Designing a minibinder against a TfoX N-terminal domain-containing protein

The target was a TfoX N-terminal domain-containing protein from a Bdellovibrionales bacterium.

Target sequence: MEHFLEPLMDHPSYFSKRMFGGLAIYYEDLMVLVLTETPGDREWRGTKYNFDLWNGVLICTDRDRQPGLHENFKGLVSHPVLGKWLYLPMSDSEFESTFTQLVGAIGTNSPLIGIVPGARSKKRQTKGRKKKSGRAQRR

Starting binder sequence: MRELYEKLYDEYKEKAEKYDKEGGGSPKFMQEMSQFYYDKVLKETGDEELADKIADNVLIFYMYGGSDKEAFIKMLEELE

Modelled complex:
């Protein structure tokens, strides 16, 4: 799923970090997405869902911006565990189109996506090294 | 309530340090953290809605890389 991020990867502000068996994506000093690739789990607190909870794209946002995201992008749901964020399950019939549109919005600095990360998240690789396009980060 | 929130922060600090060290862990850590905070708040208050809100906000605070005690407690106070 990382290939959808190619439009952002050429920008010097792009970087990623491993998180929770997935990948946190940073752009223009904001945390914008978390990619998750752990299929099979569809149940939380006795509720069964029509999608995998951790196989898709988490959109870093807040409750005030969720209505605008729903208006601009179809197929987004509230995440069952991370209720402040929106989520695009990989099983959505328009997953590729919607993910491409989300990436386009991030690349044009949509005010609807992204949060300023805290100190624990701002630890980057040492200076003088650049993240290579398409290369996975260590654990 | 502040006494409870300070205890929640102390536990958060330990959990966040552990999860950061384990890096690239399973999403199961997020579910475990959510369940811990939900259960603890429900036990102390009997309020399911508050327990759910606190669990959600603590997880998001972790996801954002939050570490400041006063920011954590203020976040929880705003949920009451």
């Amino acid at each position: 799923m990382e290939h959808f991020l190619e439009p952002l990867m050429d920008h010097p502000s792009y970087f990623s970090k491993r998180m929770f068996g997935g990948l946190a994506i940073y752009y223009e000093d904001l945390m914008v997405l978390v990619l998750t690739e752990t299929p099979g789990d569809r149940e939380w607190r006795g509720t069964k869902y029509n999608f995998d909870l951790w196989n898709g794209v988490l959109i870093c946002t807040d409750r005030d911006r969720q209505p605008g995201l729903h208006e601009n992008f179809k197929g987004l749901v509230s995440h069952p565990v991370l209720g402040k964020w929106l989520y695009l399950p990989m099983s959505d019939s328009e997953f590729e189109s919607t993910f491409t549109q989300l990436v386009g919005a991030i690349g044009t600095n949509s005010p609807l996506i992204g949060i300023v990360p805290g100190a624990r998240s701002k630890k980057r690789q040492t200076k003088g090294r650049k993240k290579k396009s398409g290369r996975a980060q260590r654990r | 309530m502040r006494e409870l929130y300070e205890k929640l922060y102390d536990e958060y600090k330990e959990k966040a340090e552990k999860y950061d060290k384990e890096g690239g862990g399973s999403p199961k850590f997020m579910q475990e953290m959510s369940q811990f905070y939900y259960d603890k708040v429900l036990k102390e208050t009997g309020d399911e809605e508050l327990a759910d809100k606190i669990a959600d906000n603590v997880l998001i605070f972790y996801m954002y890389g939050g570490s400041d005690k006063e920011a954590f407690i203020k976040m929880l106070e705003e949920l009451e």

All structures and binding outcomes described here were computed rather than measured.

The first design, Gly24Asn/Tyr38Trp, was predicted to bind the target about as well as its parent, the starting binder. In the loop before binder helix 2, Asn24 kept the backbone hydrogen bond to target Gly21, added one to Phe20, and packed against Met19 and Phe20. In helix 2, Trp38 lay against target Arg45 as the tyrosine had. Binder Asp56, however, lost its contacts with target Gly83. Gains and losses may have cancelled, and neither replacement was kept.

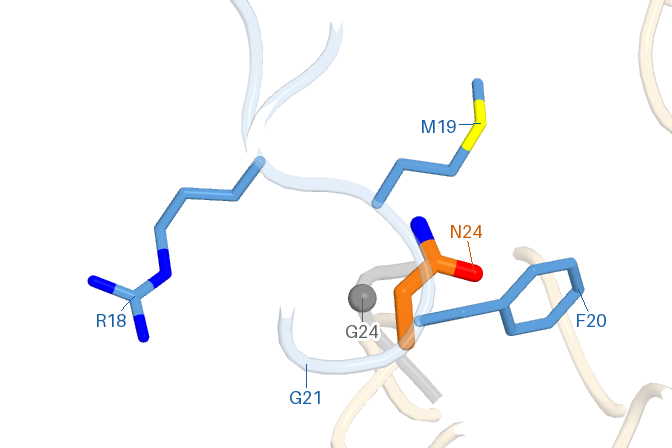
Gly24Asn near target Arg18, Met19, Phe20 and Gly21, with the old side chain in gray, the new one in orange and target residues in blue. The close-ups each come from a single predicted structure, whose polar contacts are dashed; a bond that most other predictions lack is treated as absent in the text.

The Asn57Asp variant was predicted to gain affinity. In binder helix 3, Asn57 had packed against target Lys84 and hydrogen-bonded to it, whereas Asp57 formed salt bridges with both Lys84 and Arg63. Aspartate has nearly the shape of asparagine, so the benefit probably came from placing a negative charge beside these positive side chains. This design became the parent.

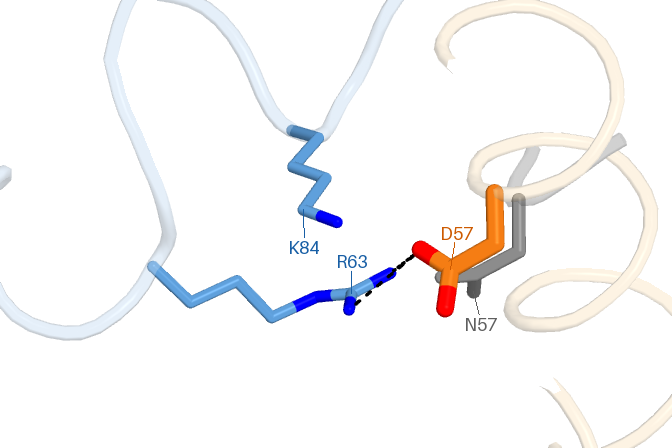
Asn57Asp with target Arg63 and Lys84.

Modelling indicated that Gly24Phe/Asp56Ser greatly strengthened the interface. Gly24 had only grazed the target, but Phe24 set its ring against target Phe20. In helix 3, Ser56 preserved the hydrogen bond to the backbone of target Gly83 and packed against Leu82 instead of Gly83. Binder Asp57 also settled against target Lys84, and binder Tyr64 against target Pro117. Either the aromatic contact or the smaller, uncharged residue beside the target loop could have helped. Both replacements passed into the new parent.

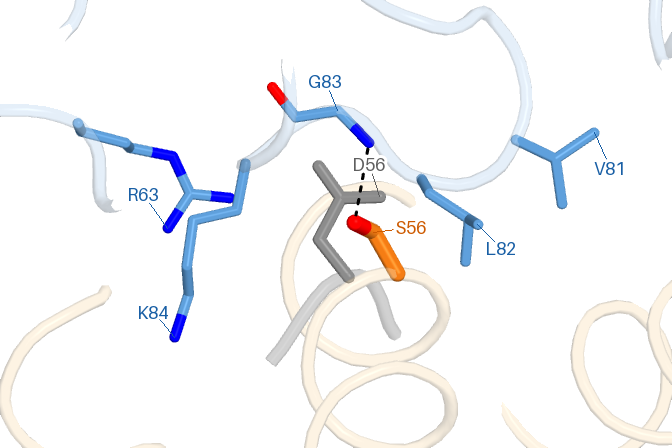
Asp56Ser with target Arg63, Val81, Leu82, Gly83 and Lys84.

Next to this parent, the Gln31Glu variant was predicted to bind far worse. In helix 2, Gln31 had packed against target Trp44 and Trp54 and hydrogen-bonded to Trp54. The binder now adopted a different pose, in which Glu31 lay among target Met19, Tyr26, Met31, Ile115 and Pro117 and hydrogen-bonded to Tyr26 and the Gly118 backbone. The added charge may have disfavored the original arrangement in this parent, and the replacement was discarded.

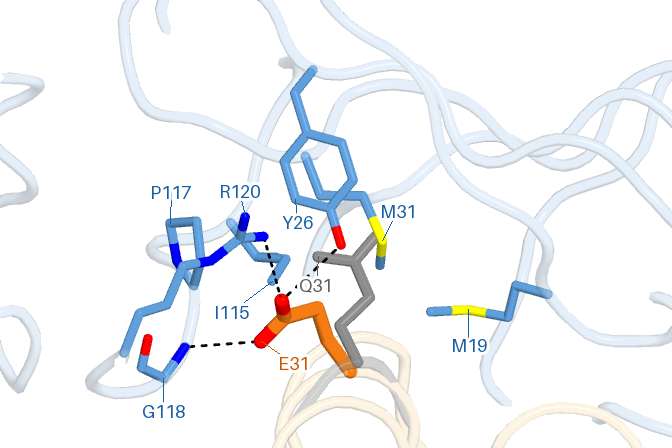
Gln31Glu with target Met19, Tyr26, Met31, Ile115, Pro117, Gly118 and Arg120, with the old binder laid onto the new pose.

The Phe29His/Gln31Glu variant was expected to lose much of its affinity. Phe29, in helix 2, had rested on target Phe20, while the more polar His29 found no lasting contact. The pose again differed, with Glu31 near target Met31, Ile115 and Pro117 and forming a salt bridge to Lys17. Since Gln31Glu had been enough to cause a large loss, the effect of His29 could not be judged. The parent was retained.

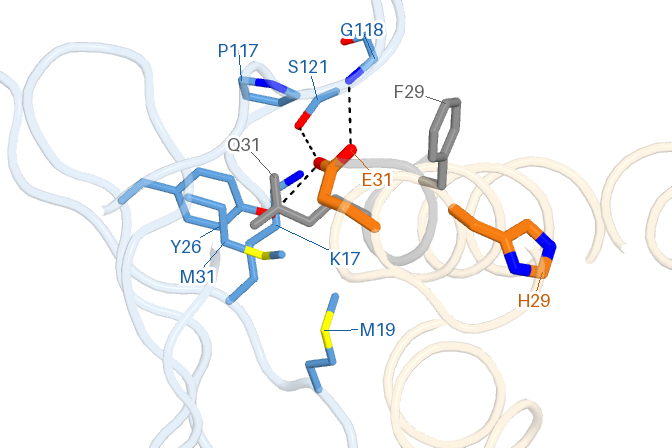
Phe29His/Gln31Glu with target Lys17, Met19, Tyr26, Met31, Pro117, Gly118 and Ser121, with the old binder laid onto the new pose.

In the model, Ser34Asn left the strength of the interface about the same. Like the serine, this helix 2 asparagine packed against target Trp44 and hydrogen-bonded to Arg45. Its longer side chain also reached target Val81 and bonded to its backbone, but binder Phe24 lost its packing on target Phe20. The position evidently accepted either small polar residue, and the parent stayed unchanged.

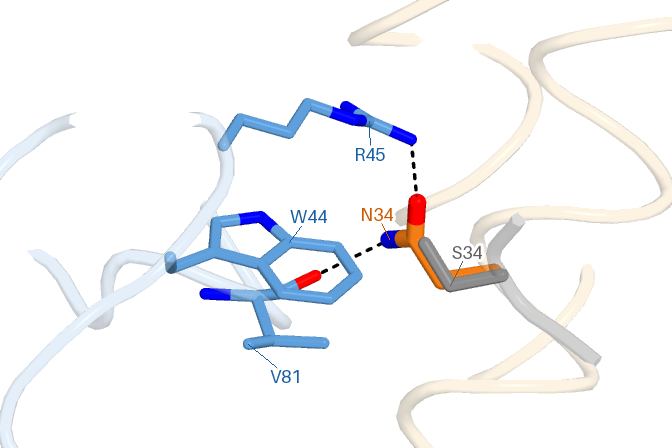
Ser34Asn with target Trp44, Arg45 and Val81.

Compared with the parent, the Asp57Ala variant was predicted to bind far more weakly. Alanine could form neither salt bridge with target Arg63 and Lys84, and it made no steady contact of its own. Neighboring Ser56 also traded its packing on target Leu82 for a hydrogen bond to the Val81 backbone. The result supported an important role for the carboxylate, and Asp57 was kept.

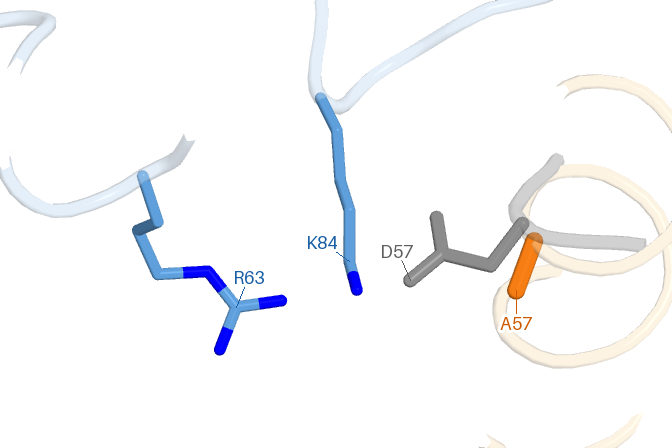
Asp57Ala with target Arg63 and Lys84.

The Asp57Glu variant also suffered a large predicted loss of affinity. Although glutamate preserved the charge, it held no stable contact with the target, and binder Phe24 came away from target Phe20. Charge alone was therefore insufficient. The extra methylene group probably left the carboxylate poorly placed for target Arg63 and Lys84, and this replacement too was dropped.

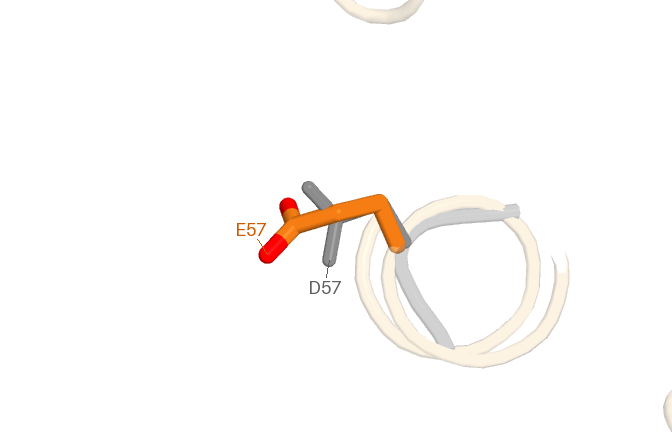
Asp57Glu, with the old binder laid onto the new pose and no target residue close enough to be drawn.

Calculations suggested that Gln31Ser/Leu59Pro/Ile60Tyr/Gly65Ala severely weakened the interface. Ser31 still touched target Trp44 but no longer reached Trp54. In helix 3, Pro59 remained against target Leu82, and Tyr60 kept the isoleucine's packing on Leu82, Lys84 and Trp85 while adding hydrogen bonds to their backbone. In the following loop, Ala65 lost the glycine's backbone bonds to target Ala119 and Arg120. The pose shifted, and binder Ser34 lost its bond to target Arg45. Proline may have distorted the helix, but no one replacement could be blamed, and none was kept.

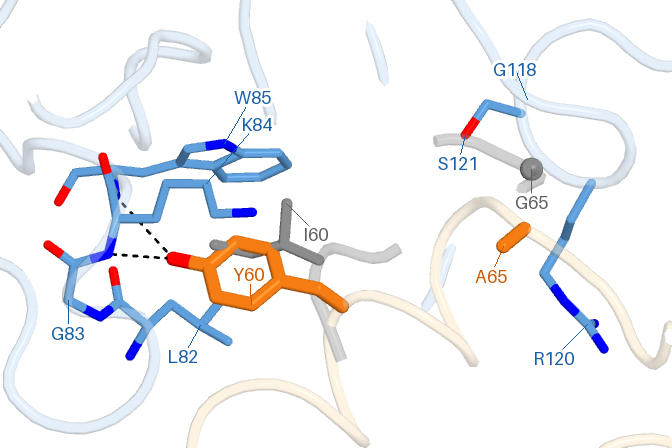
Ile60Tyr and Gly65Ala with target Leu82, Gly83, Lys84, Trp85, Gly118, Arg120 and Ser121.

Relative to the parent, the Met63Phe variant was predicted to bind worse. At the end of helix 3, Met63 had occupied a hydrophobic patch formed by target Met19, Val34, Leu82 and Trp85. Phe63 touched most of these, plus Phe20 and Met31, but lost Val34. A rigid ring probably fitted this surface less well than a flexible chain, and methionine was retained.

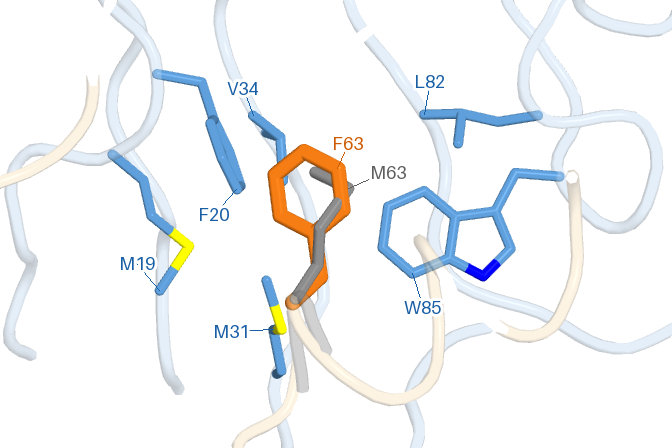
Met63Phe with target Met19, Phe20, Met31, Val34, Leu82 and Trp85.

The Phe24Tyr/Tyr38Glu/Gly65Ser/Gly66Gln variant was computed to lose affinity sharply. In the parent, Phe24 packed on target Phe20, Tyr38 lay against target Arg45, and the backbones of the two loop glycines bonded to target Arg120. Glycine permits backbone angles that other residues resist, so the loop may have been strained. No reliable pose emerged, however, leaving no new contacts to explain the loss. The design was set aside.

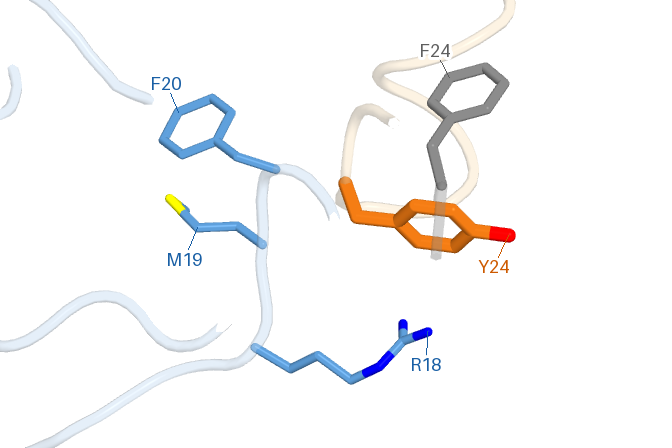
Phe24Tyr with target Arg18, Met19 and Phe20.

According to the model, Phe24Met/Asp57Asn made the interface much weaker. Met24 still packed on target Phe20 and gained a backbone hydrogen bond to Gly21. Asn57 offered only a hydrogen bond to target Lys84 in place of the salt bridges, and Ser56 slipped off target Leu82. Given the earlier comparison of asparagine with aspartate, the missing charge probably contributed, though Met24 may have added to the loss. Neither was kept.

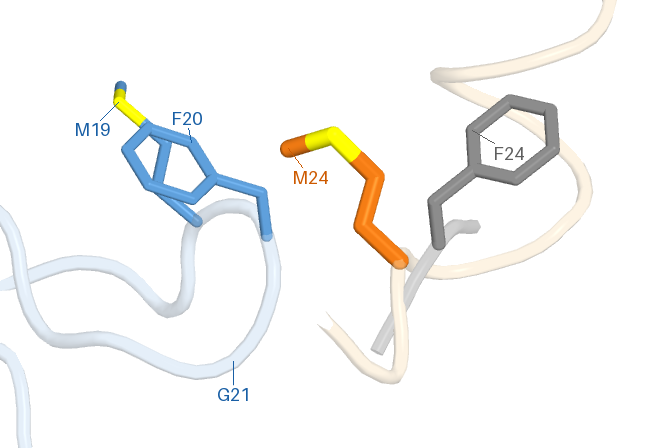
Phe24Met with target Met19, Phe20 and Gly21.

Against the parent, the Ser26Ala/Met63Ala variant was expected to bind worse. Just before helix 2, Ala26 packed on target Phe20, which the serine had only brushed. Ala63 also touched Phe20 but gave up the methionine's contacts with target Met19, Val34, Leu82 and Trp85. Binder Phe29 lost its packing on Phe20 as well. Leaving the hydrophobic patch unfilled was a plausible cause, and the parent stood.

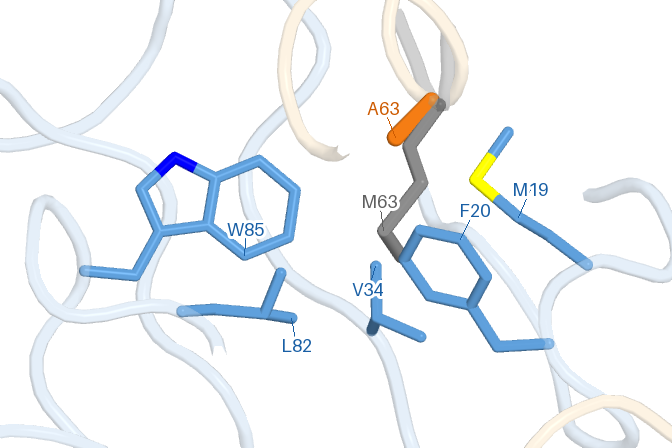
Met63Ala with target Met19, Phe20, Val34, Leu82 and Trp85.

The Phe24Leu/Ser26Asn variant was predicted to lose affinity. Leu24 made only glancing contact with target Phe20, where the aromatic ring had packed, and Asn26 was as peripheral as the serine. Binder Phe29 also left target Phe20, and binder Gln31 lost its hydrogen bond to target Trp54. These loop replacements seemed to loosen the start of helix 2, and both were discarded.

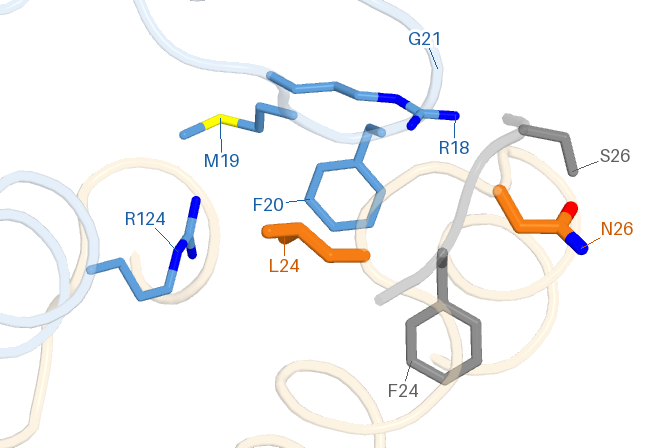
Phe24Leu/Ser26Asn with target Arg18, Met19, Phe20, Gly21 and Arg124.

Modelling suggested that Leu59Lys/Tyr62Ile greatly weakened the interface. In helix 3 of the parent, Leu59 packed against target Leu82, and Tyr62 against target Phe20 and Arg120. The variant could not be placed on the target with confidence, so its contacts were unknown. A charge beside Leu82 or the loss of the ring beside Phe20 could have been responsible. The parent was retained.

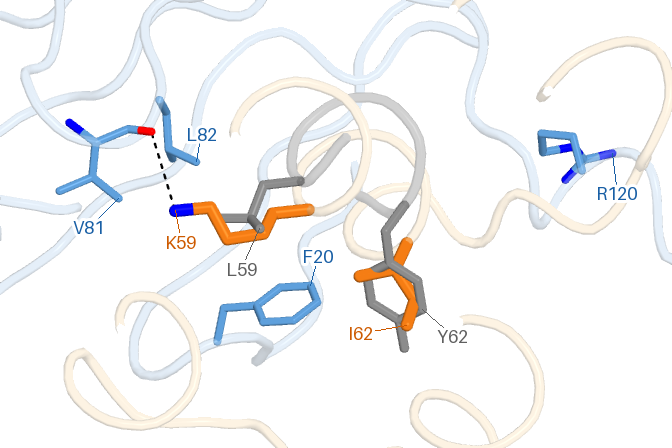
Leu59Lys/Tyr62Ile with target Phe20, Val81, Leu82 and Arg120.

Next to the parent, the Gln31Glu/Ser34Asn/Leu59Val/Tyr64Pro variant was predicted to bind better. This time Glu31 kept the glutamine's contacts with target Trp44 and Trp54, despite the like charge of nearby target Asp41. Asn34 again reached target Val81, and Val59 stayed against target Leu82. In the loop after helix 3, Tyr64 had packed on target Ile115 and Pro117, whereas Pro64 packed on Met31, Pro117 and Gly118, with a backbone hydrogen bond to Arg120. Binder Lys53 also gained contact with target Arg63.

Proline may have stiffened the loop in a useful shape, but no variant isolated its introduction. Since Gln31Glu alone had been harmful and Ser34Asn alone neutral, the result showed how a replacement can depend on those around it. All four were carried into the new parent.

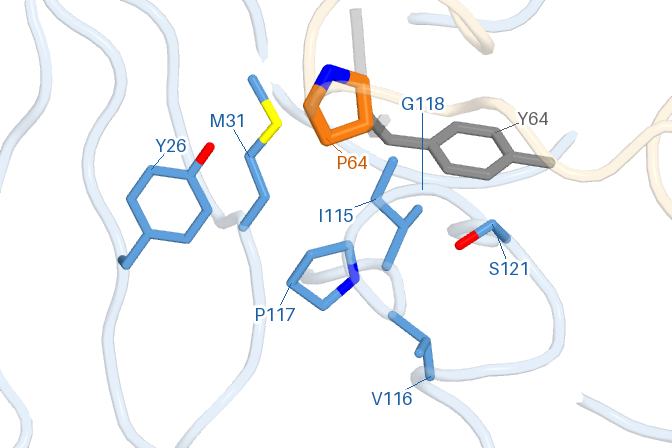
Tyr64Pro with target Tyr26, Met31, Ile115, Val116, Pro117, Gly118 and Ser121.

The Phe24Gln/Asn34Ala/Val59Met/Leu79Phe variant was expected to lose a great deal of affinity. Gln24, like Phe24 in this parent, hydrogen-bonded to the backbone of target Phe20, and Met59 remained against target Leu82. In helix 4, Leu79 had scarcely touched target Arg63, and Phe79 made no lasting contact. The clearest change was at Ala34, which kept target Trp44 but lost the hydrogen bonds to Arg45 and Val81. This may have contributed, although the effects could not be separated. None was adopted.

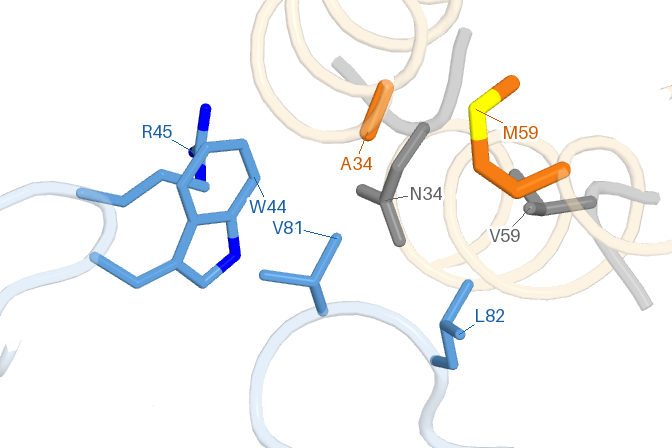
Asn34Ala and Val59Met with target Trp44, Arg45, Val81 and Leu82.

In the model, Asp68Ile weakened the interface considerably. In the loop after helix 3, Asp68 had packed on target Ala119 and shared a backbone hydrogen bond with it, while Ile68 made no steady contact. Binder Pro64 left target Met31, and binder Ser56 and Asp57 each lost a contact with target Lys84. A branched, hydrophobic residue probably altered the loop, with effects reaching into helix 3. Asp68 was kept.

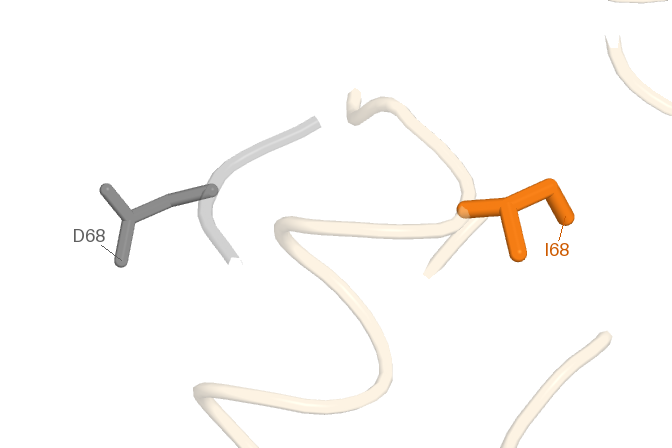
Asp68Ile, with the old binder laid onto the new pose and no target residue close enough to be drawn.

Compared with the parent, the Pro64Thr variant was predicted to bind far worse. The binder took a different pose, in which Thr64 packed on target Trp44 and made a backbone hydrogen bond to Arg45, abandoning the proline's site at Met31, Pro117 and Gly118. Tyrosine had also occupied that region, so proline was not the only residue able to do so. Threonine perhaps supplied neither the nonpolar surface of a ring nor the rigidity of proline. It was not kept.

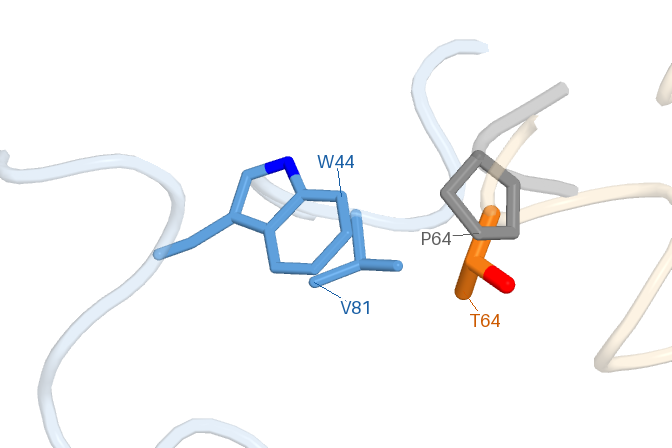
Pro64Thr with target Trp44 and Val81, with the old binder laid onto the new pose.

The best design thus carried Gly24Phe/Gln31Glu/Ser34Asn/Asp56Ser/Asn57Asp/Leu59Val/Tyr64Pro. It was predicted to bind far better than the starting binder, with a confidently modelled interface.

Final binder sequence: MRELYEKLYDEYKEKAEKYDKEGFGSPKFMEEMNQFYYDKVLKETGDEELADKIASDVVIFYMPGGSDKEAFIKMLEELE

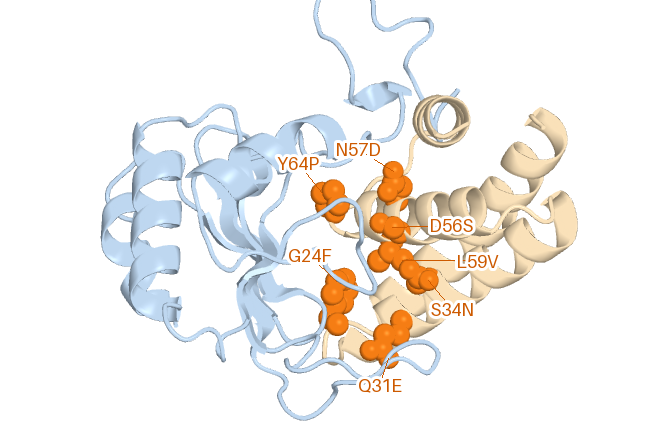
The final complex, with the target in pale blue, the binder in pale orange and side chains that differ from the start as orange spheres.

The predictions favored, most clearly, aspartate at binder position 57, facing target Arg63 and Lys84, where both charge and length appeared to matter. Beside it, they favored nonpolar packing by Val59, Ile60 and the flexible Met63 on the surface around target Leu82 and Trp85, with a small Ser56 bonding to the target backbone. Target Phe20 was covered by binder Phe29, Met30 and Tyr62, and the best designs also kept Phe24. Helix 2 was best served by polar residues at 31 and 34 that could hydrogen-bond to target Trp54 and Arg45. In the loop after helix 3, Pro64 and Asp68 were favored against the target stretch from Pro117 to Arg120.

The predictions argued against neutralizing or lengthening Asp57, placing phenylalanine at 63, and introducing Thr64 or Ile68. Glu31 was tolerated only together with the replacements at 34, 59 and 64. Designs containing Ala34, Ala63, Pro59, Lys59 or replacements of the loop glycines at 65 and 66 also fared poorly, though always in combination with other changes.